Designing a minibinder against a glyoxalase-related protein

The target is a glyoxalase-related protein domain-containing protein from Alphaproteobacteria.

Target sequence: MQTNSALPSVAQLKAEARLLRKHSAAKGQPIPHSTALERIAHYYGFRDWNTLHARASNAPELQVGMRVEGRYLGQPFTGYVHGLAACGSNGHRRITLQFDTPVDVVQFDSFSSWRHRVSAVINADDRSPQKTSNGLPHLTVSPQA

Starting binder sequence: DEEIREIMEALRRVKERIKIEKDLAKLEMAMEIIRLEFRELKDVVEEDPDERKEFEEAKKLYDEISRELIRRINQ

Predicted complex (target, then binder):
């Protein structure tokens, strides 16, 4: 990920660090929470966690028409928010994304399944509550720079 | 709707591949993805009768293909 304004929320970044820590412990290489935060900062192209935290604290809210990027079922995408609507009373929203380039949601050599537009529920942290088999959200979305 | 049309196309591709695919896990994953997409779409389409009809047609095709895939897996 680039070091621009298209960052996950602080809550999302902390959750990624916790997941990284859980995976590292499962591999027999436990790391401190602070180390996980620093690795997340480096992954997003920042010198350290304090710098990433400061930038992510000011990330803009998603809006219809906004250019966005993220991952859908593990695959990277860019596109824009085609639709956004409140969903229930718990801060969840239904988002419809239009992809710039179709996303192949099935990554097998002999079989492709392309999507140009998808709808999903996202929580207040702009992530799907649904998770892949390795514990990552089915959808993550953030403003594109 | 375009989302339902893309799902219908994906379902037809799965159906075409059931008898010839060597690794049925690929088709199972494709069907699981479609199941999740239907869950997201169900609430979106309920307000429009034409879209709801289209959704129900896609769901019917999904169920047919799912049964065919299960039978193939059990062979």

All structures and outcomes here are predictions from computer models, and none has been checked by experiment.

Mutant 1. Problem: L36W changes a leucine in the binder's second helix, whose contacts are unknown because the starting design cannot be placed reliably on the target. What does tryptophan do here? Solution: The mutant is expected to be a stronger binder and becomes the running best. Trp36 rests against the target's Tyr72, Leu73 and His138, where its broad ring probably provides an anchor that leucine cannot.

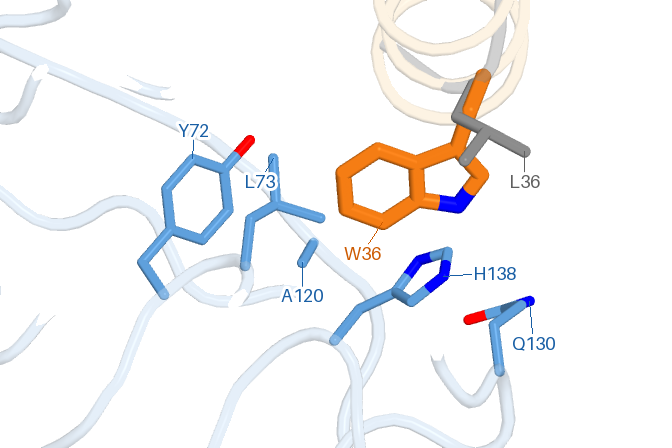
L36W beside the target's Tyr72, Leu73 and His138, with the old side chain gray, the new one orange and target residues blue. Throughout, dashed lines are the polar contacts of just the one model drawn; only those that persist from model to model count as bonds in the text.

Mutant 2. Problem: E6Q+R13S+M29K+E37W alters both helices. The binder's Glu6 hydrogen-bonds to the target's His116, Arg13 to the Ser112 backbone, while Met29 lies against Phe108 and Glu37 forms a salt bridge with Arg115. How does the combination fare? Solution: It is expected to be a much weaker binder and is discarded. No dependable pose remains, and with several interactions disturbed together, no single mutation can be blamed.

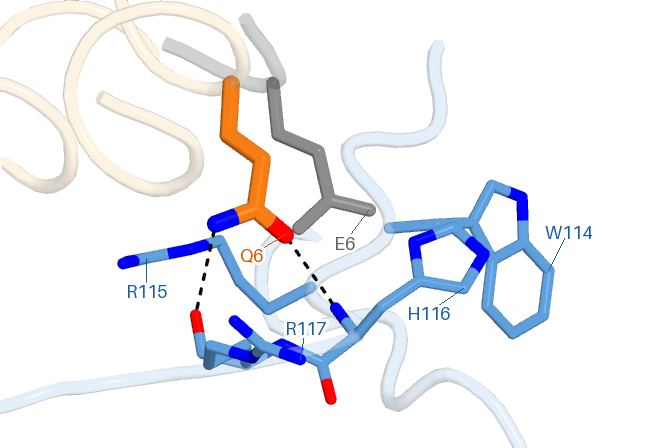
E6Q near the target's Arg115 and His116.

Mutant 3. Problem: A10Q lengthens a first-helix residue that only grazes the target's Ser113 and Arg115. What follows? Solution: A much weaker binder is expected, so the running best stays. The model can no longer place the binder with confidence, and alanine's faint contacts do not explain why.

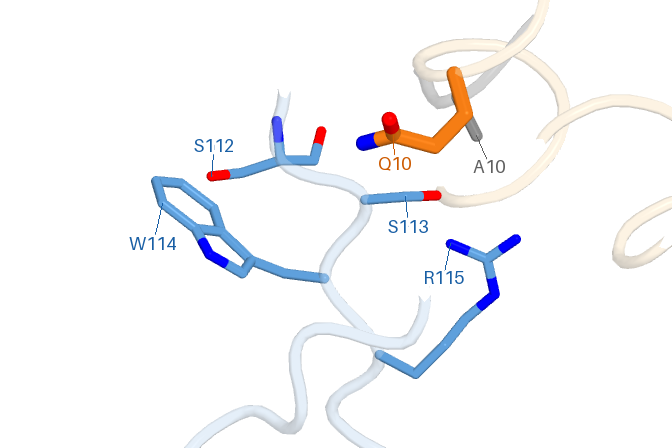
A10Q near the target's Ser113 and Arg115.

Mutant 4. Problem: E37G removes the second-helix side chain that forms a salt bridge with the target's Arg115. How does the binder respond? Solution: This mutant is expected to be a far weaker binder and is dropped. Its pose is uncertain, plausibly because glycine both gives up the charge pairing and makes a helix less stable.

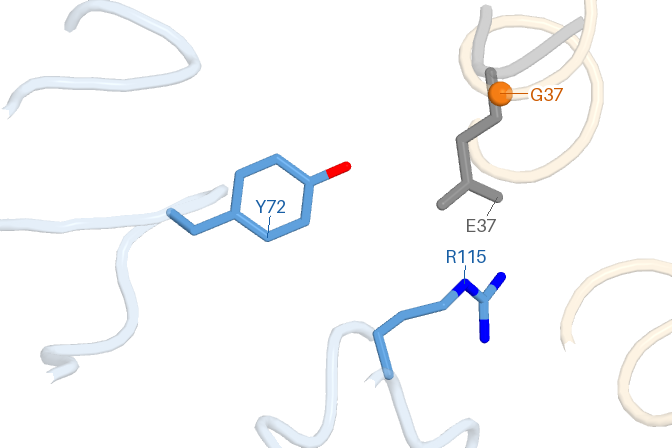
E37G overlaid on the earlier design's pose, with the target's Tyr72 and Arg115.

Mutant 5. Problem: In E2R+E3F+E6Y+V44D, the binder's Glu2 starts out salt-bridged to the target's Arg117, Glu3 hydrogen-bonded to Ser119, Glu6 hydrogen-bonded to His116, and Val44 resting on Arg94. What is the net effect? Solution: The running best stands, as a much weaker binder is expected, with no settled pose. Arg2 may repel the target's Arg117, and the aromatic rings may suit these polar sites poorly, but the effects cannot be separated.

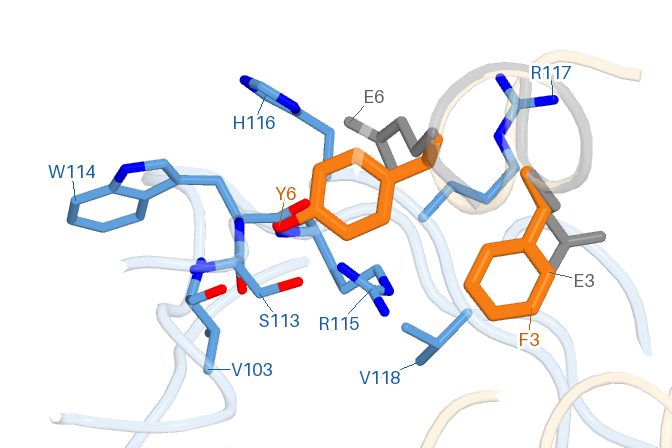
E6Y and E3F overlaid on the earlier design's pose, along the target's Arg115, His116, Arg117 and Val118.

Mutant 6. Problem: E40Y puts a ring in the second helix. The binder's Glu40 has a salt bridge and a backbone hydrogen bond with the target's Arg94, touches Ala120 and hydrogen-bonds to the Val121 backbone. How does tyrosine compare? Solution: It is expected to give a weaker binder and is not kept. The placement becomes unreliable, perhaps because a rigid ring cannot reproduce the bond to Val121.

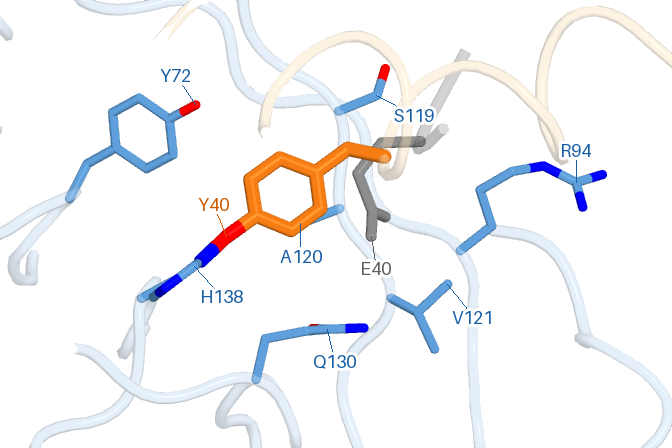
E40Y among the target's Arg94, Ala120 and Val121.

Mutant 7. Problem: E2Q neutralizes a glutamate at the start of the first helix that forms a salt bridge with the target's Arg117. Which way does the prediction move? Solution: The mutant is expected to be a stronger binder and takes over as the running best. Gln2 merely brushes the target's Gln98, His116 and Arg117. These contacts do not account for the gain, though the salt bridge appears dispensable.

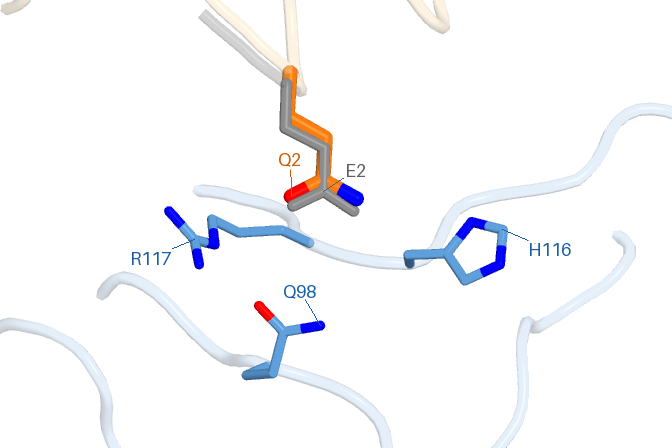
E2Q beside the target's Gln98, His116 and Arg117.

Mutant 8. Problem: R17K exchanges one positive residue for another in the first helix, where Arg17 hydrogen-bonds to the target's Ser110 and leans on Phe111. Does the choice matter? Solution: The mutant is expected to be about as strong a binder, and the running best keeps arginine. Lys17 loses the hydrogen bond but still meets Phe111, suggesting that either long side chain can cover that ring.

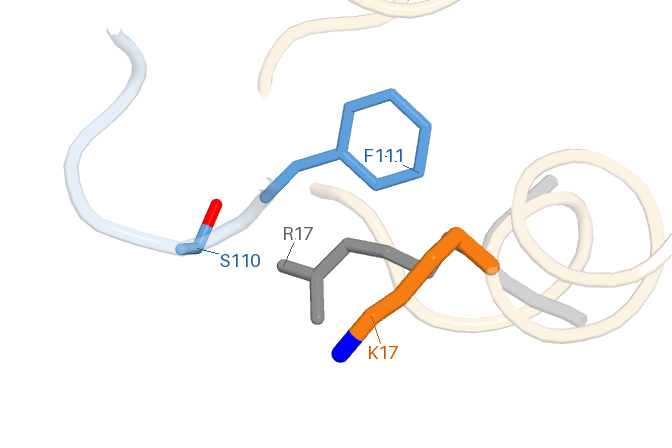
R17K with the target's Ser110 and Phe111.

Mutant 9. Problem: D is one carbon shorter than E, so E3D trims a first-helix residue. The binder's Glu3 lies against the target's Arg117 and Val118 and hydrogen-bonds to Ser119, including its backbone. What does aspartate do? Solution: A far weaker binder is expected, and the mutation is rejected. No trustworthy pose emerges. Since the charge is unchanged, the likely cause is too short a reach to the target's strand.

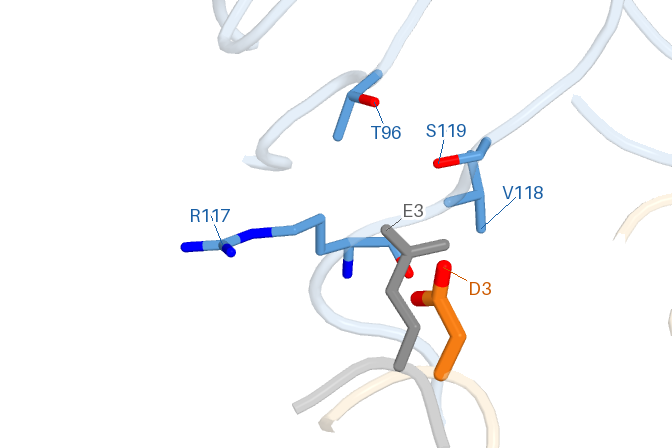
E3D beside the target's Arg117, Val118 and Ser119.

Mutant 10. Problem: I34D+E37F moves a negative charge along the second helix. The binder's Ile34 only skims the target's Arg115, while Glu37 forms a salt bridge with it and now also hydrogen-bonds to Tyr72. What results? Solution: The pair is expected to make a much weaker binder, without a clear pose, and is set aside. Phenylalanine can make neither polar bond, which fits the loss with E37G, although Asp34 may contribute.

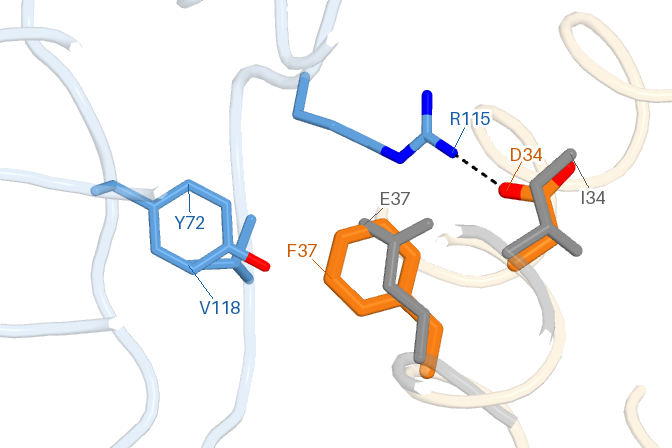
E37F and I34D near the target's Tyr72, Arg115 and Val118.

Mutant 11. Problem: D1N+E40Q turns two acids into amides. The binder's Asp1, ahead of the first helix, has no steady target contact, while Glu40 has a backbone hydrogen bond to the target's Arg94, touches Ala120 and bonds to the Val121 backbone. How does the pair do? Solution: A stronger binder is expected, and both mutations enter the running best. Gln40 keeps those contacts, Asn1 makes no lasting ones, and the binder's Trp36 loses a contact with the target's Gln130. Position 40 seems not to need a charge, but the contacts neither explain the gain nor assign it to one mutation.

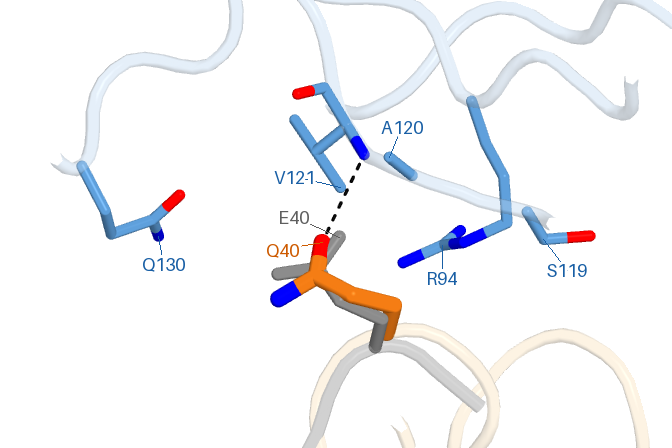
E40Q among the target's Arg94, Ala120 and Val121.

Mutant 12. Problem: L41M places a more flexible side chain in the second helix, where Leu41 makes only glancing contact with the target's Ser119. What changes? Solution: The mutant is expected to be an equally strong binder, more or less, and is not carried forward. Met41 has no steady target contact, so the position is probably peripheral. Elsewhere, the binder's Lys26 gains a salt bridge with the target's Asp109, to no evident benefit.

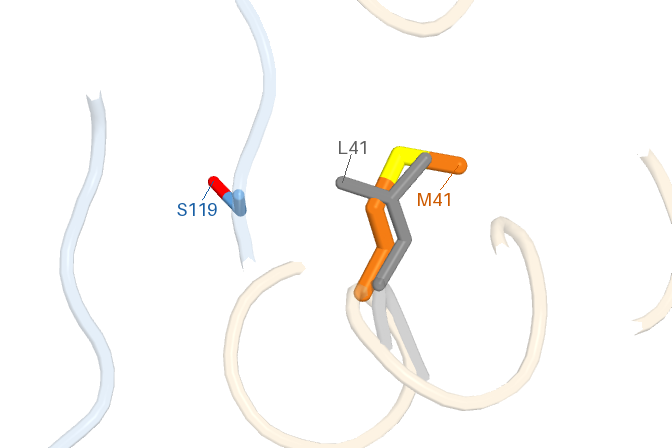
L41M near the target's Ser119.

Mutant 13. Problem: W36Y swaps aromatic residues in the second helix, where Trp36 sits against the target's Tyr72, Leu73, Ala120 and His138. How do the rings compare? Solution: Tyrosine is expected to give a weaker binder, so tryptophan stays. Tyr36 retains Tyr72 and His138 and reaches Gln130, but loses Leu73 and Ala120. The smaller ring probably covers this nonpolar patch less fully.

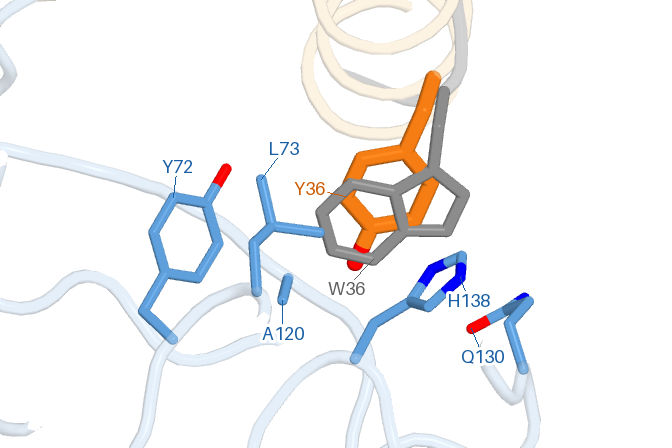
W36Y among the target's Tyr72, Leu73, Ala120, Gln130 and His138.

Mutant 14. Problem: E6K+L27R adds positive charge to both helices. The binder's Glu6 lies against the target's Arg115 and hydrogen-bonds to His116, while Leu27 contacts Phe111. What is the outcome? Solution: The mutant is expected to be a much weaker binder and is abandoned. Its position on the target is unresolved. Lys6 cannot accept hydrogen bonds through its side chain and may repel Arg115, though Arg27 could also be responsible.

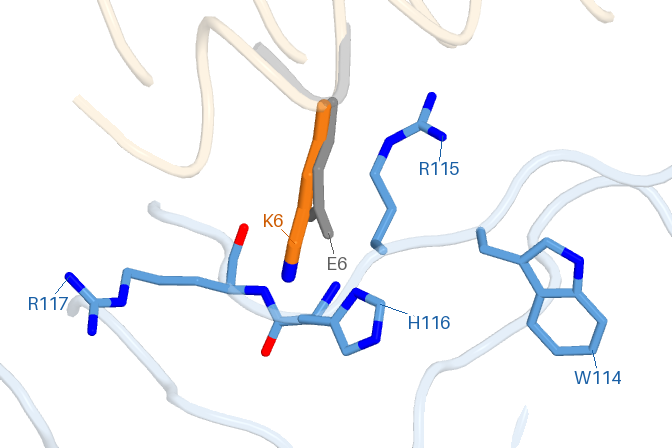
E6K overlaid on the earlier design's pose, with the target's Arg115 and His116.

Mutant 15. Problem: E3Q+A10Q+R13K+R17K reworks the first helix. The binder's Glu3 touches the target's Arg117 and Val118 and hydrogen-bonds to Ser119. Ala10 grazes Ser113 and Arg115, Arg13 grazes Phe111 and Ser112, and Arg17 rests on Ser110 and Phe111. What do they do together? Solution: The result is expected to be a stronger binder and becomes the running best. Gln3 keeps Val118 and the Ser119 backbone bond and adds a hydrogen bond to Tyr72. Gln10 hydrogen-bonds to Ser113 and Arg115, Lys13 lies on Phe111 and bonds to the Ser112 backbone, and Lys17 keeps arginine's contacts. The binder's Gln2 also settles against His116, while Ala30 leaves Phe111, Glu37 fits less closely against Arg115, and Gln40 loses its bond to Arg94. The new hydrogen bonds may outweigh these losses, but no one mutation earns the credit. A10Q alone was unfavorable earlier, so its effect seems to depend on the surrounding sequence.

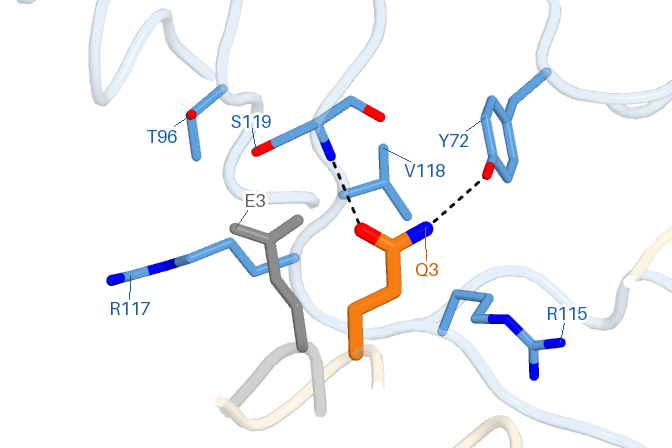
E3Q near the target's Tyr72, Val118 and Ser119.

Mutant 16. Problem: Q3G+K26I+A30F+W36Y touches both helices. The binder's Gln3 hydrogen-bonds to the target's Tyr72 and Ser119, Lys26 and Ala30 rest on Phe108, and Trp36 covers Tyr72, Leu73, Ala120 and His138. How does this set fare? Solution: A far weaker binder is expected, with no reliable pose, and the running best is unchanged. W36Y was already unfavorable alone, and glycine removes Gln3's reach, but each mutation's share is unknown.

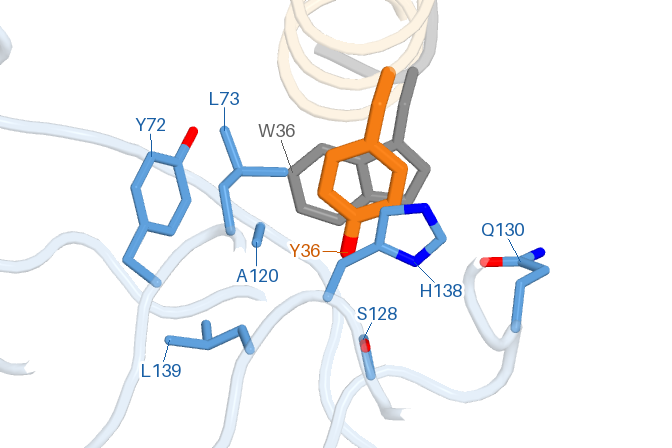
W36Y overlaid on the earlier design's pose, with the target's Tyr72, Leu73, Ala120 and His138.

The overall best is mutant 15, carrying D1N+E2Q+E3Q+A10Q+R13K+R17K+L36W+E40Q. It has a confidently modelled interface and is expected to be a much stronger binder than the starting design.

Final binder sequence: NQQIREIMEQLRKVKEKIKIEKDLAKLEMAMEIIRWEFRQLKDVVEEDPDERKEFEEAKKLYDEISRELIRRINQ

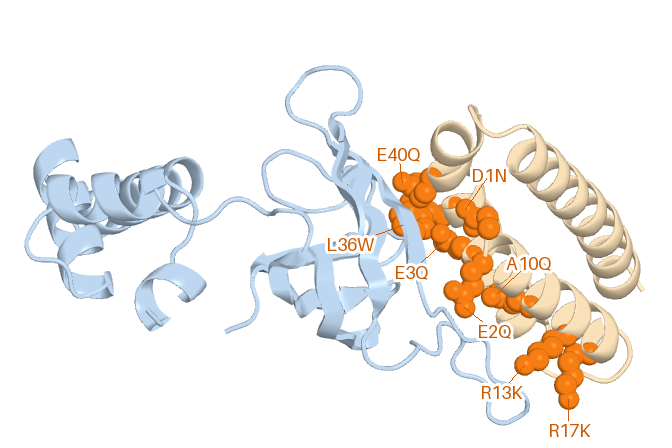
The final complex, with the target pale blue, the binder pale orange and side chains that differ from the start as orange spheres.

On the binder's second helix, the predictions favor tryptophan at 36, covering the target's Tyr72, Leu73, Ala120 and His138, and glutamate at 37, bonding to Tyr72 and Arg115. Glutamine suits position 40, reaching the Val121 backbone. The best design also sets Lys26, Met29 and Ala30 against the target's Phe108, Ile33 against Val105 and Val44 against Arg94, though none was varied alone.

On the first helix, they favor long polar side chains: glutamine at 2, glutamine or glutamate at 3 for the target's Ser119 backbone, and glutamate at 6 for His116, although position 6 was only changed in combinations. Gln10 and Lys13 bond to the target's loop in the context of mutant 15, and either lysine or arginine at 17 covers Phe111.

The predictions argue against shortening residue 3, shrinking the ring at 36, giving up the glutamate at 37 or placing tyrosine at 40. Despite the target's many arginines here, they do not favor acids everywhere, since neutral amides serve well at binder positions 2, 3 and 40.